Q: Which surface of the target does this antibody Fv cover?

A: It lies across beta strands and adjoining loops of an Ig-like C2-type domain from mouse fast-type myosin-binding protein C, a surface with both aliphatic and charged side chains. All structures and outcomes here are computed, and none comes from a binding measurement.

Q: The target sequence is: PKIHLDCSGKTSDNSIVVVAGNKLRLDVAITGEPPPTATWLRGDEVFTATEGRTHIEQRPDCSSFVIESAERSDEGRYTIKVTNPVGEDVASIFLRVVDV

The starting heavy chain (HC) and light chain (LC) are: VH: EVQLVESGGGLVQPGGSLRLSCAASGFNFSLYYMNWVRQAPGKGLEWVGEIRSKSQGYTTHYAESVKGRFTISRDDSKNSLYLQMNSLKTEDTAVYYCARRDYGYIGGIQVKSYNAPWGQGTTVTVSS VL: DIVMTQTPLSLSVTPGQPASISCKSSQSLLDSFGFIWLNWVLQKPGQSPQRLIYEASDRFSGVPDRFSGSGSGTDFTLKISRVEAEDVGVYYCMQDLSLFTFGQGTKLEIK

Computed backbone of the complex, before any changes:
């Protein structure tokens, strides 16, 4: 399995900013044979979506994590892990939530 | 708060040069593609060009009307975007805005945060 | 390049009445993840543009709910349910799927 990684390594800042009340989307293209399974984590735990406000959209070639209206409690580290019998790949970001 | 502030506009003669700056704050500038947009007096908004993020090689794209004359650059350590304008023509007279994409790239993830504002613009007048 | 076409280019609306602006793109603005890259901005007289709508229908923070966006694929509409004096200005649709391109603008006037 493979996620398209940032090739700049240490020079990237892995944090992003969203304004409370605004939407956030994290879109990841996925490749691999067999098609990998994608799992989203908040911190170290599997993320549990809240119906109506947060959701995960899964297809064989991509995964999207969506927060329809960001809240201060959404601040933290988010990780996608993609896995198939051959291996795994991961990508992470830190989300900061600010007021208007 | 997320802000974009343009500067460096002024009066210049045809054939002259001018360098515009855009100061960004309130977000991780290095992750985002950045754009210049202009508006001639009494006219609509017109895209000028784009520079990609560091992870995408800082590649640039330009509108045909400015290609070869304008150069976009950025300094991520200063959260700054620049537009070098050479061989200026009267039709380049406009208010120039910097604009951020709603998306950036971090660690293989395309992030869309929808918090990009418009700046106040900086006025360039090209006239004899 | 994706061409954006707005109609009408000018509107004169009595206060309190609805307004509707159409925007068409030369190709679909739906991405491979199923999201739509269509935005609306308003430029009030003497001001810089300000954000109204993203993803065709989502209001930017602070935008009144009398503004609504709709559409899919290539056909999009911005509606104002009850026009107020502060709504005067030029409305632009804009795509950011591939670079930026703007519609011609629709000037909204009160009368």
């Amino acid at each position: 399995p493979k996620i398209h990684l940032d090739c700049s390594g240490k020079t990237s800042d892995n944090s992003i900013v969203v304004v409370a009340g605004n939407k956030l989307r994290l879109d990841v293209a996925i490749t691999g044979e067999p098609p990998p399974t994608a799992t989203w984590l908040r911190g170290d735990e599997v993320f549990t979506a809240t119906e109506g406000r947060t959701h995960i959209e899964q297809r064989p070639d991509c995964s999207s994590f969506v927060i329809e209206s960001a809240e201060r409690s959404d601040e933290g580290r988010y990780t996608i892990k993609v896995t198939n019998p051959v291996g795994e790949d991961v990508a992470s970001i830190f989300l900061r939530v600010v007021d208007v | 708060e997320v802000q974009l502030v343009e500067s460096g506009g002024g009066l210049v003669q045809p054939g002259g040069s001018l360098r515009l700056s855009c100061a960004a704050s309130g977000f991780n500038f290095s992750l985002y593609y950045m754009n210049w947009v202009r508006q001639a007096p009494g006219k609509g908004l017109e895209w000028v060009g784009e520079i990609r993020s560091k992870s995408q090689g800082y590649t640039t794209h330009y509108a045909e009307s400015v290609k070869g004359r304008f150069t976009i650059s950025r300094d991520d350590s200063k959260n700054s975007l620049y537009l070098q304008m050479n061989s200026l023509k009267t039709e380049d007279t406009a208010v120039y805005y910097c604009a951020r994409r709603d998306y950036g790239y971090i660690g293989g993830i395309q992030v869309k945060s929808y918090n990009a504002p418009w700046g106040q613009g900086t006025t360039v007048t090209v006239s004899s | 390049d994706i061409v954006m076409t707005q109609t009408p280019l000018s509107l004169s609306v009595t206060p309190g009445q609805p307004a509707s602006i159409s925007c068409k793109s030369s190709q679909s603005l739906l991405d491979s993840f199923g999201f739509i890259w269509l935005n609306w901005v308003l430029q009030k007289p003497g001001q810089s543009p300000q954000r109204l709508i993203y993803e065709a229908s989502d209001r930017f923070s602070g935008v009144p709910d009398r503004f609504s966006g709709s559409g899919s694929g290539t056909d999009f509409t911005l509606k104002i349910s009850r026009v107020e004096a502060e709504d005067v200005g030029v409305y632009y649709c804009m795509q950011d799927l591939s670079l930026f391109t703007f519609g011609q603008g629709t000037k909204l006037e009160i009368k």

Numbering each chain sequentially, what does HC Q110R do?

A: HC Q110, in CDR-H3, rests against target D27, and their backbones share a hydrogen bond. The mutant is a better predicted binder and becomes the template. Arginine keeps both contacts and takes over the salt bridge to D27 from HC K112, perhaps because it is better placed for that pairing.

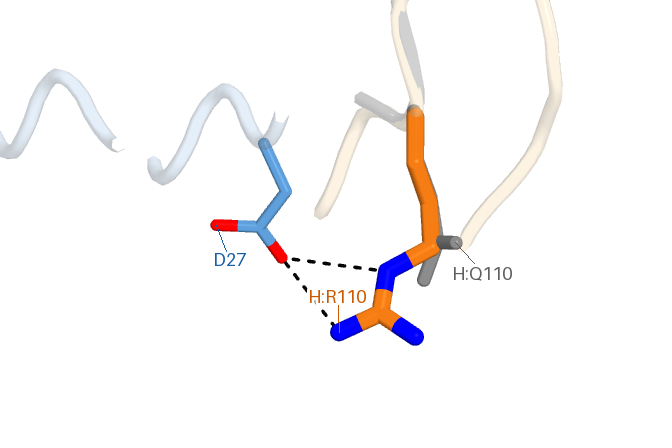
HC Q110R beside target D27, with the old side chain gray, the new one orange and the target blue. Only one of the repeated predictions is pictured each time, with dashes for its possible hydrogen bonds; the text follows the consensus of the predictions, so the two can differ.

Q: What about HC G104A with HC S113D?

A: Both lie in CDR-H3. G104 has no steady contact, while S113 grazes target V17, K23 and L24. This mutant is expected to be a far stronger binder and is the new template. A104 brushes target I16, which HC Y32 now packs against, and D113 lightly touches target V18, N22, K23 and L24. Alanine may stiffen the loop and aspartate may suit the nearby lysine, but their contributions cannot be separated.

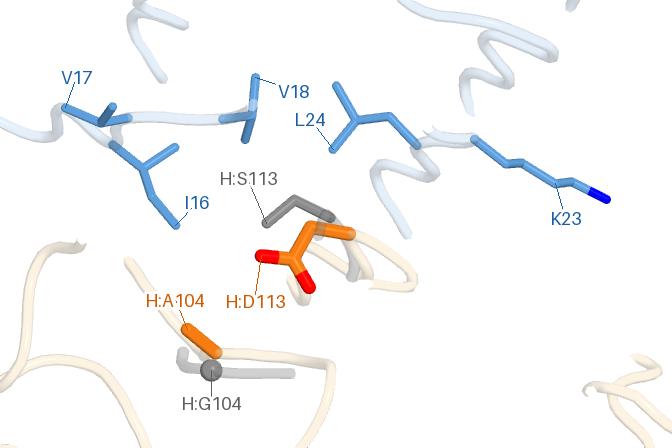
HC S113D and G104A with target I16, V17, V18, K23 and L24.

Q: And HC V111D with LC E55Q?

A: HC V111 sits against target I16 and L26, while LC E55, in CDR-L2, skims target K23 and R25. The pair is predicted to be severely damaging and is dropped. No reliable binding pose emerges. Burying a charge among hydrophobic side chains is a plausible cause, though the LC substitution may contribute.

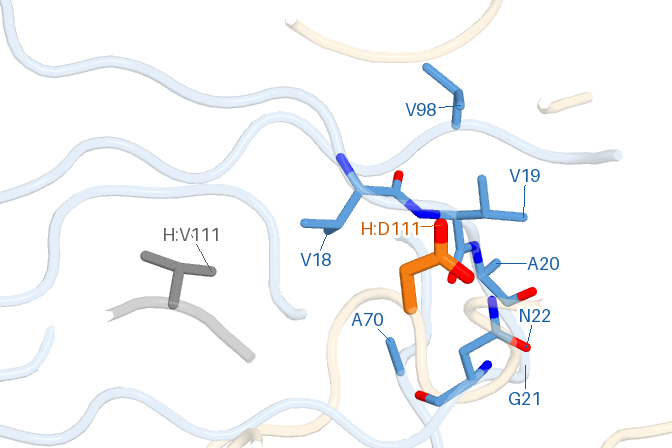
HC V111D laid onto the template's pose, with target V18 through N22, A70 and V98.

Q: How does HC Y105W fare?

A: This CDR-H3 tyrosine leans on target L5. Tryptophan is predicted to be tolerated, with no gain, so the template stands. The larger ring meets target D6 instead, while HC Q56 loses its contact there, apparently an even trade.

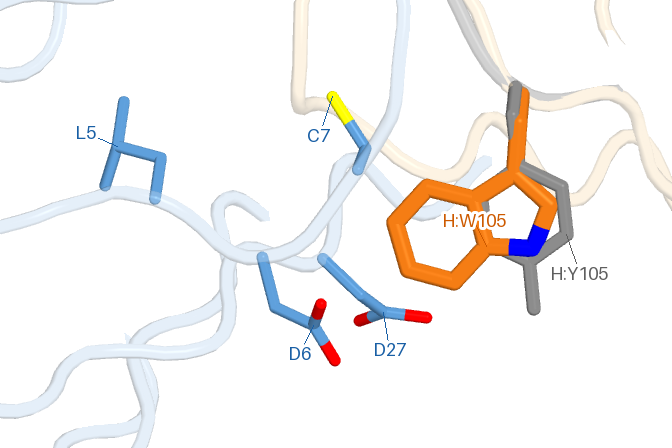
HC Y105W with target L5, D6, C7 and D27.

Q: What happens with HC Y33R and HC R52S?

A: Y33, in CDR-H1, just reaches target D6, and R52, in CDR-H2, has no stable contact. The pair is computed to be neutral and is not kept. Neither new residue engages the target, and HC Q56 again leaves D6, suggesting that this edge matters little.

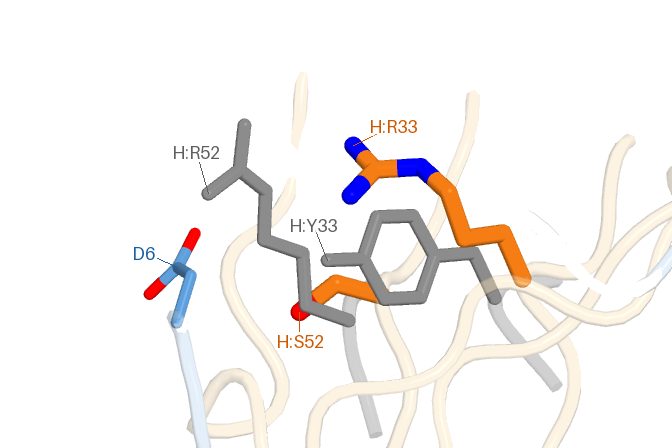
HC Y33R and R52S with target D6.

Q: And HC G107E with HC D113L?

A: G107, in CDR-H3, lightly touches target C7, G9, N14 and A91, as D113 does V18, N22, K23 and L24. The mutant is a poorer predicted binder and is set aside. E107 grazes target N14, A91 and S92. L113 packs against target I16, V18 and L24, and HC I106 also reaches I16, but HC N28 and L31 lose their hold on that strand. Displacing CDR-H1 or losing the acid near target K23 may outweigh the added packing.

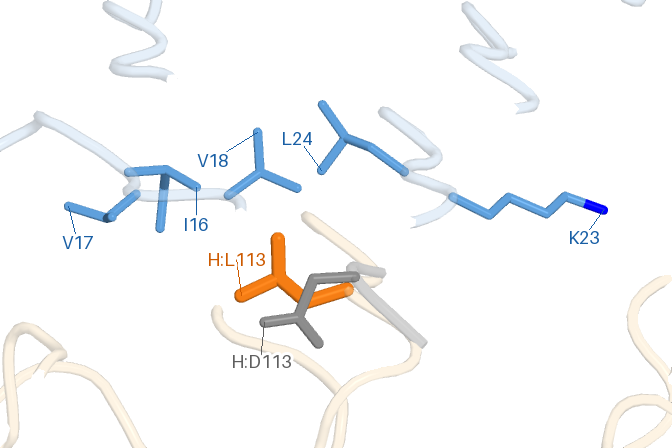
HC D113L with target I16, V17, V18, K23 and L24.

Q: What does LC S32K do?

A: This CDR-L1 serine skirts target R59, D61 and C62. Predicted binding is about the same, so serine stays. Lysine adds only a glancing touch on target A29, with no salt bridge to D61, consistent with a peripheral position.

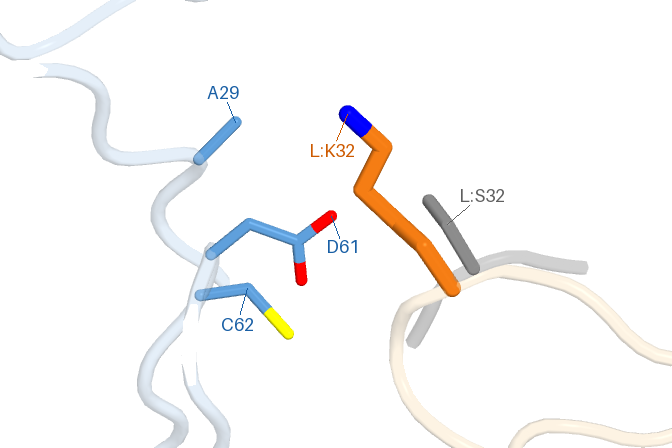
LC S32K with target A29, D61 and C62.

Q: How about HC Y33W with LC F35V?

A: HC Y33 brushes target D6, while LC F35, in CDR-L1, lies against target R25 and D27. The combination is computed to be favorable, and both substitutions enter the template. W33 has no steady target contact, V35 still meets R25, and LC F33 gains a backbone hydrogen bond to R25. The smaller valine may let CDR-L1 settle closer, though an indirect effect of tryptophan is also possible.

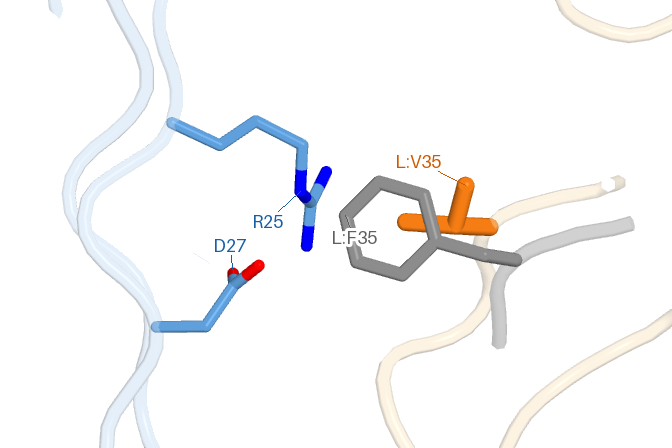
LC F35V with target R25 and D27.

Q: What comes of HC G107D and HC N115E?

A: G107 grazes target N14 and A91, and N115, also in CDR-H3, grazes target V19 and N22. The mutant is expected to bind about as well as the template, which stays. D107 forms a salt bridge with target K10, packs against A91 and hydrogen-bonds to the S92 backbone, while E115 bonds to target N22. The cost of stripping water from the acids may cancel these gains.

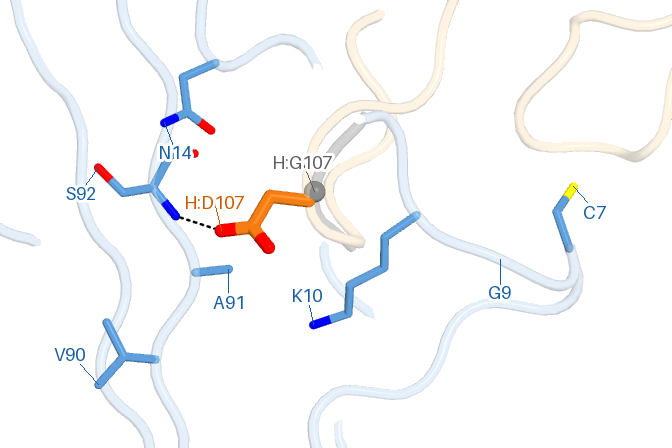
HC G107D with target residues including K10, N14, A91 and S92.

Q: And LC S32T?

A: The serine makes only faint contact with target R59 and C62. Threonine is predicted to be tolerated without benefit and is not adopted. It touches the same residues just as lightly, so its extra methyl seems to find nothing to fill.

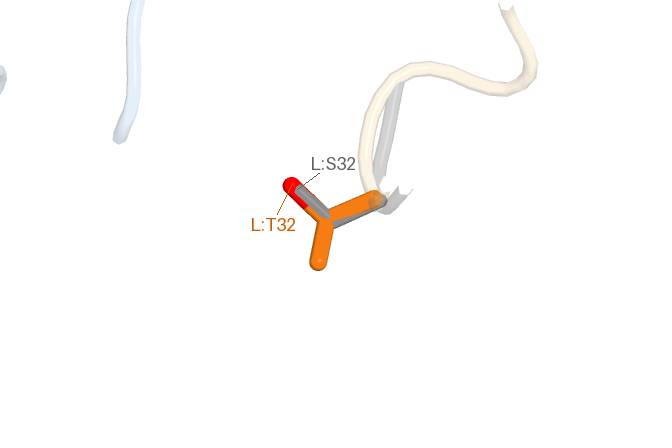
LC S32T, with no target residue near enough to be drawn.

Q: What about HC K112R with LC V35S?

A: HC K112 pairs backbone to backbone with target R25, against which LC V35 packs. The result is an equally good predicted binder, leaving the template unchanged. R112 keeps the backbone bond, which needs no particular side chain, and S35 replaces packing with a hydrogen bond to R25, probably of similar worth.

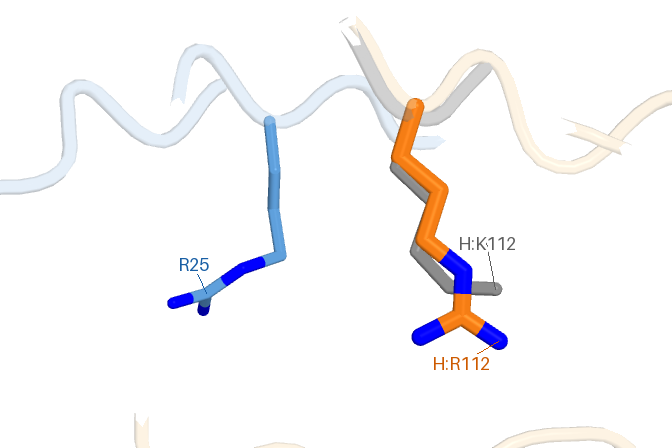
HC K112R with target R25.

Q: How do HC L31D and HC R110Y fare?

A: L31, in CDR-H1, rests on target I16, and R110 holds the salt bridge to target D27. These substitutions are computed to be unfavorable and are discarded. D31 merely brushes target S15, while Y110 keeps the backbone bond and packing but has no charge to pair with D27. HC Y114 also comes away from target L24 and R25. Lost packing and lost charge pairing could both contribute.

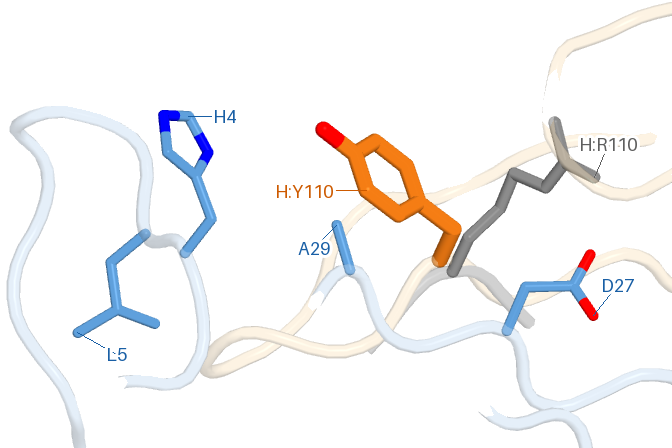
HC R110Y with target H4, L5, D27 and A29.

Q: And HC S55Q with LC S32E?

A: HC S55, in CDR-H2, has no steady contact in this template, and LC S32 skims target R59 and C62. The computed effect is neutral, so neither is kept. Q55 packs against target C7 and hydrogen-bonds to the S8 backbone, while E32 stays as loosely engaged as serine. Why the added contacts bring no gain is unclear.

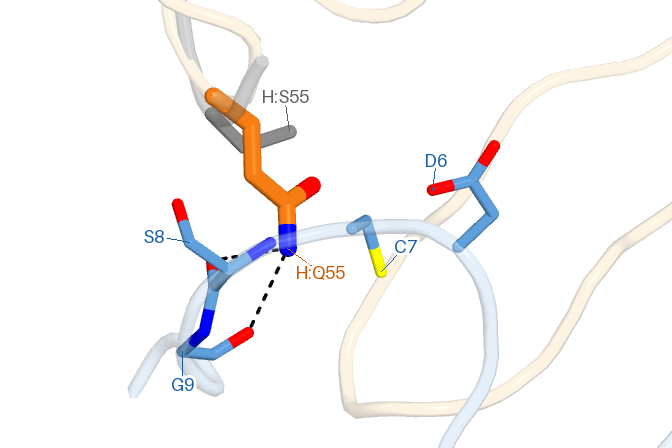
HC S55Q with target D6, C7, S8 and G9.

Q: What happens with HC N28S and HC V111S?

A: N28, in CDR-H1, lies against target I16 and hydrogen-bonds to the V17 backbone, while V111 covers target I16 and L26. The mutant is expected to be a weaker binder, and the template holds. S28 only grazes target S15 and V17, and S111 keeps I16 but loses L26. HC L31 and Y114 lose packing too. New hydrogen bonds from HC N115 and LC S32 apparently cannot make up for the thinner hydrophobic contact.

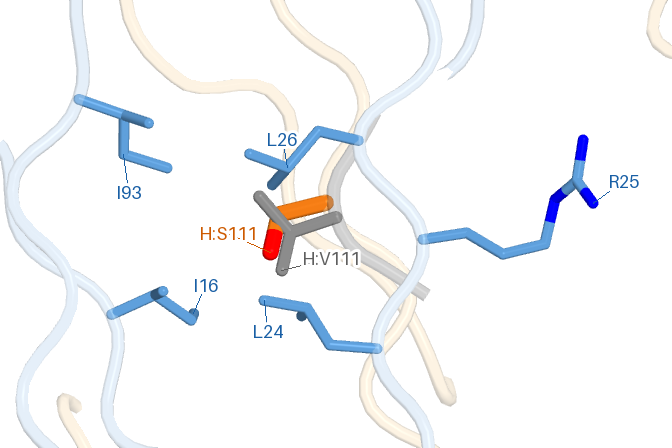
HC V111S with target I16, L24, R25, L26 and I93.

Q: What about HC Q56N with LC I36T?

A: HC Q56, in CDR-H2, just reaches target C7, and LC I36, in CDR-L1, has no stable contact. The pair is predicted to be tolerated but no better, and is not carried forward. Neither replacement engages the target, so there is probably little at stake.

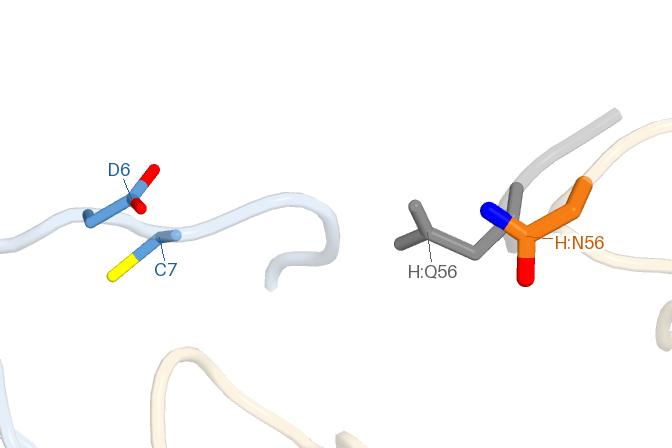
HC Q56N with target D6 and C7.

Q: And HC Y32V with HC R110Y?

A: Y32, in CDR-H1, packs against target I16, and R110 pairs with target D27. This is a poorer predicted binder, so both original residues stay. V32 loses I16 and Y110 loses the salt bridge, although HC K112 now bridges to D27 and LC D58 to target K23. Tyrosine at 110 is again a suspect, but both mutants carrying it also give up an I16 contact, so its effect is not isolated.

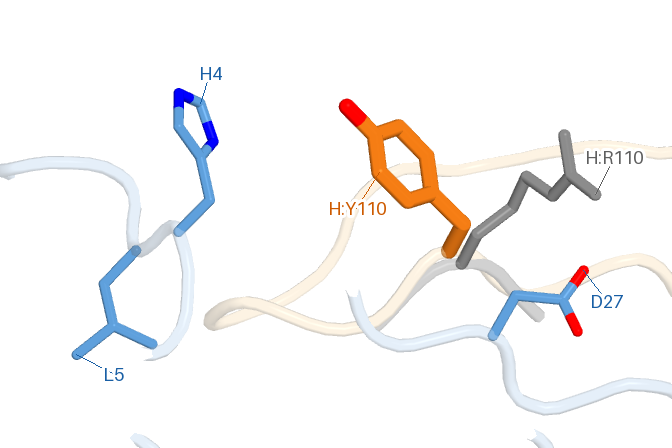
HC R110Y with target H4, L5 and D27.

Q: What do HC D113E and LC G34Y do?

A: HC D113 lightly touches target V18, N22, K23 and L24, and LC G34, in CDR-L1, brushes target R59. Expected binding hardly changes, and the template is retained. E113 packs more closely and hydrogen-bonds to target N22 and the V19 backbone, while Y34 lies against target R59 and C62. HC Y114 loses target L24, which may offset these additions.

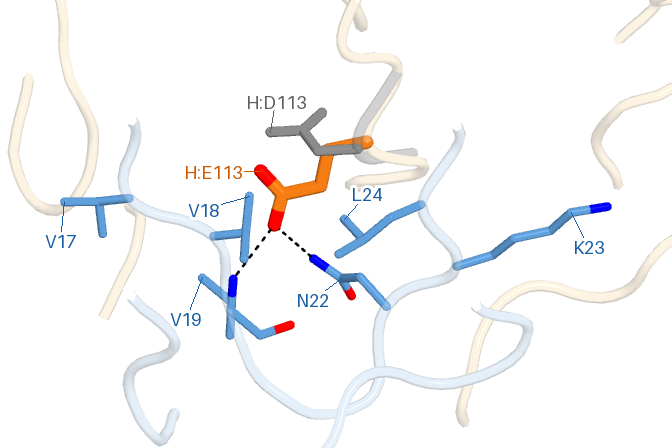
HC D113E with target V17, V18, V19, N22, K23 and L24.

Q: Which design ranks highest overall?

A: The template carrying HC Y33W, G104A, Q110R and S113D with LC F35V is a far better predicted binder than the start, with a confidently modelled interface.

Its sequence is: VH: EVQLVESGGGLVQPGGSLRLSCAASGFNFSLYWMNWVRQAPGKGLEWVGEIRSKSQGYTTHYAESVKGRFTISRDDSKNSLYLQMNSLKTEDTAVYYCARRDYAYIGGIRVKDYNAPWGQGTTVTVSS VL: DIVMTQTPLSLSVTPGQPASISCKSSQSLLDSFGVIWLNWVLQKPGQSPQRLIYEASDRFSGVPDRFSGSGSGTDFTLKISRVEAEDVGVYYCMQDLSLFTFGQGTKLEIK

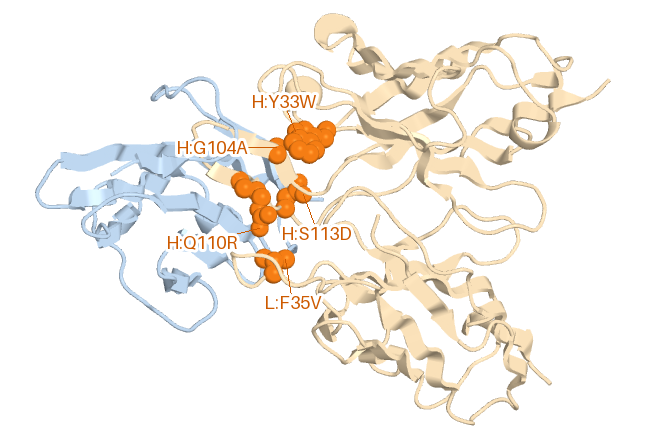
The whole final complex, with the target pale blue, the binder pale orange and side chains that differ from the start as orange spheres.

Q: What does this target want from a binder?

A: The predictions favor a CDR-H3 that pairs its backbone with target R25 and D27 through HC K112 and R110, with the positive side chain at 110 facing D27. They favor aliphatic residues at HC 106, 109 and 111, which together cover target I16, L26, V28 and I93. HC N28, L31 and Y32 close around I16, aromatic HC Y114 and LC F33 spread along target K23 to A29, and acidic LC E55 meets K23.

Alanine at HC 104 with an acid at HC 113 is favored as a combination, as is tryptophan at HC 33 with a small residue at LC 35. LC 32 and the CDR-H2 positions sampled accept changes without predicted gain. Judging from paired substitutions, the things to avoid are polar or charged residues at HC 111, tyrosine at HC 110, leucine at HC 113, and changes that pull CDR-H1 away from target I16.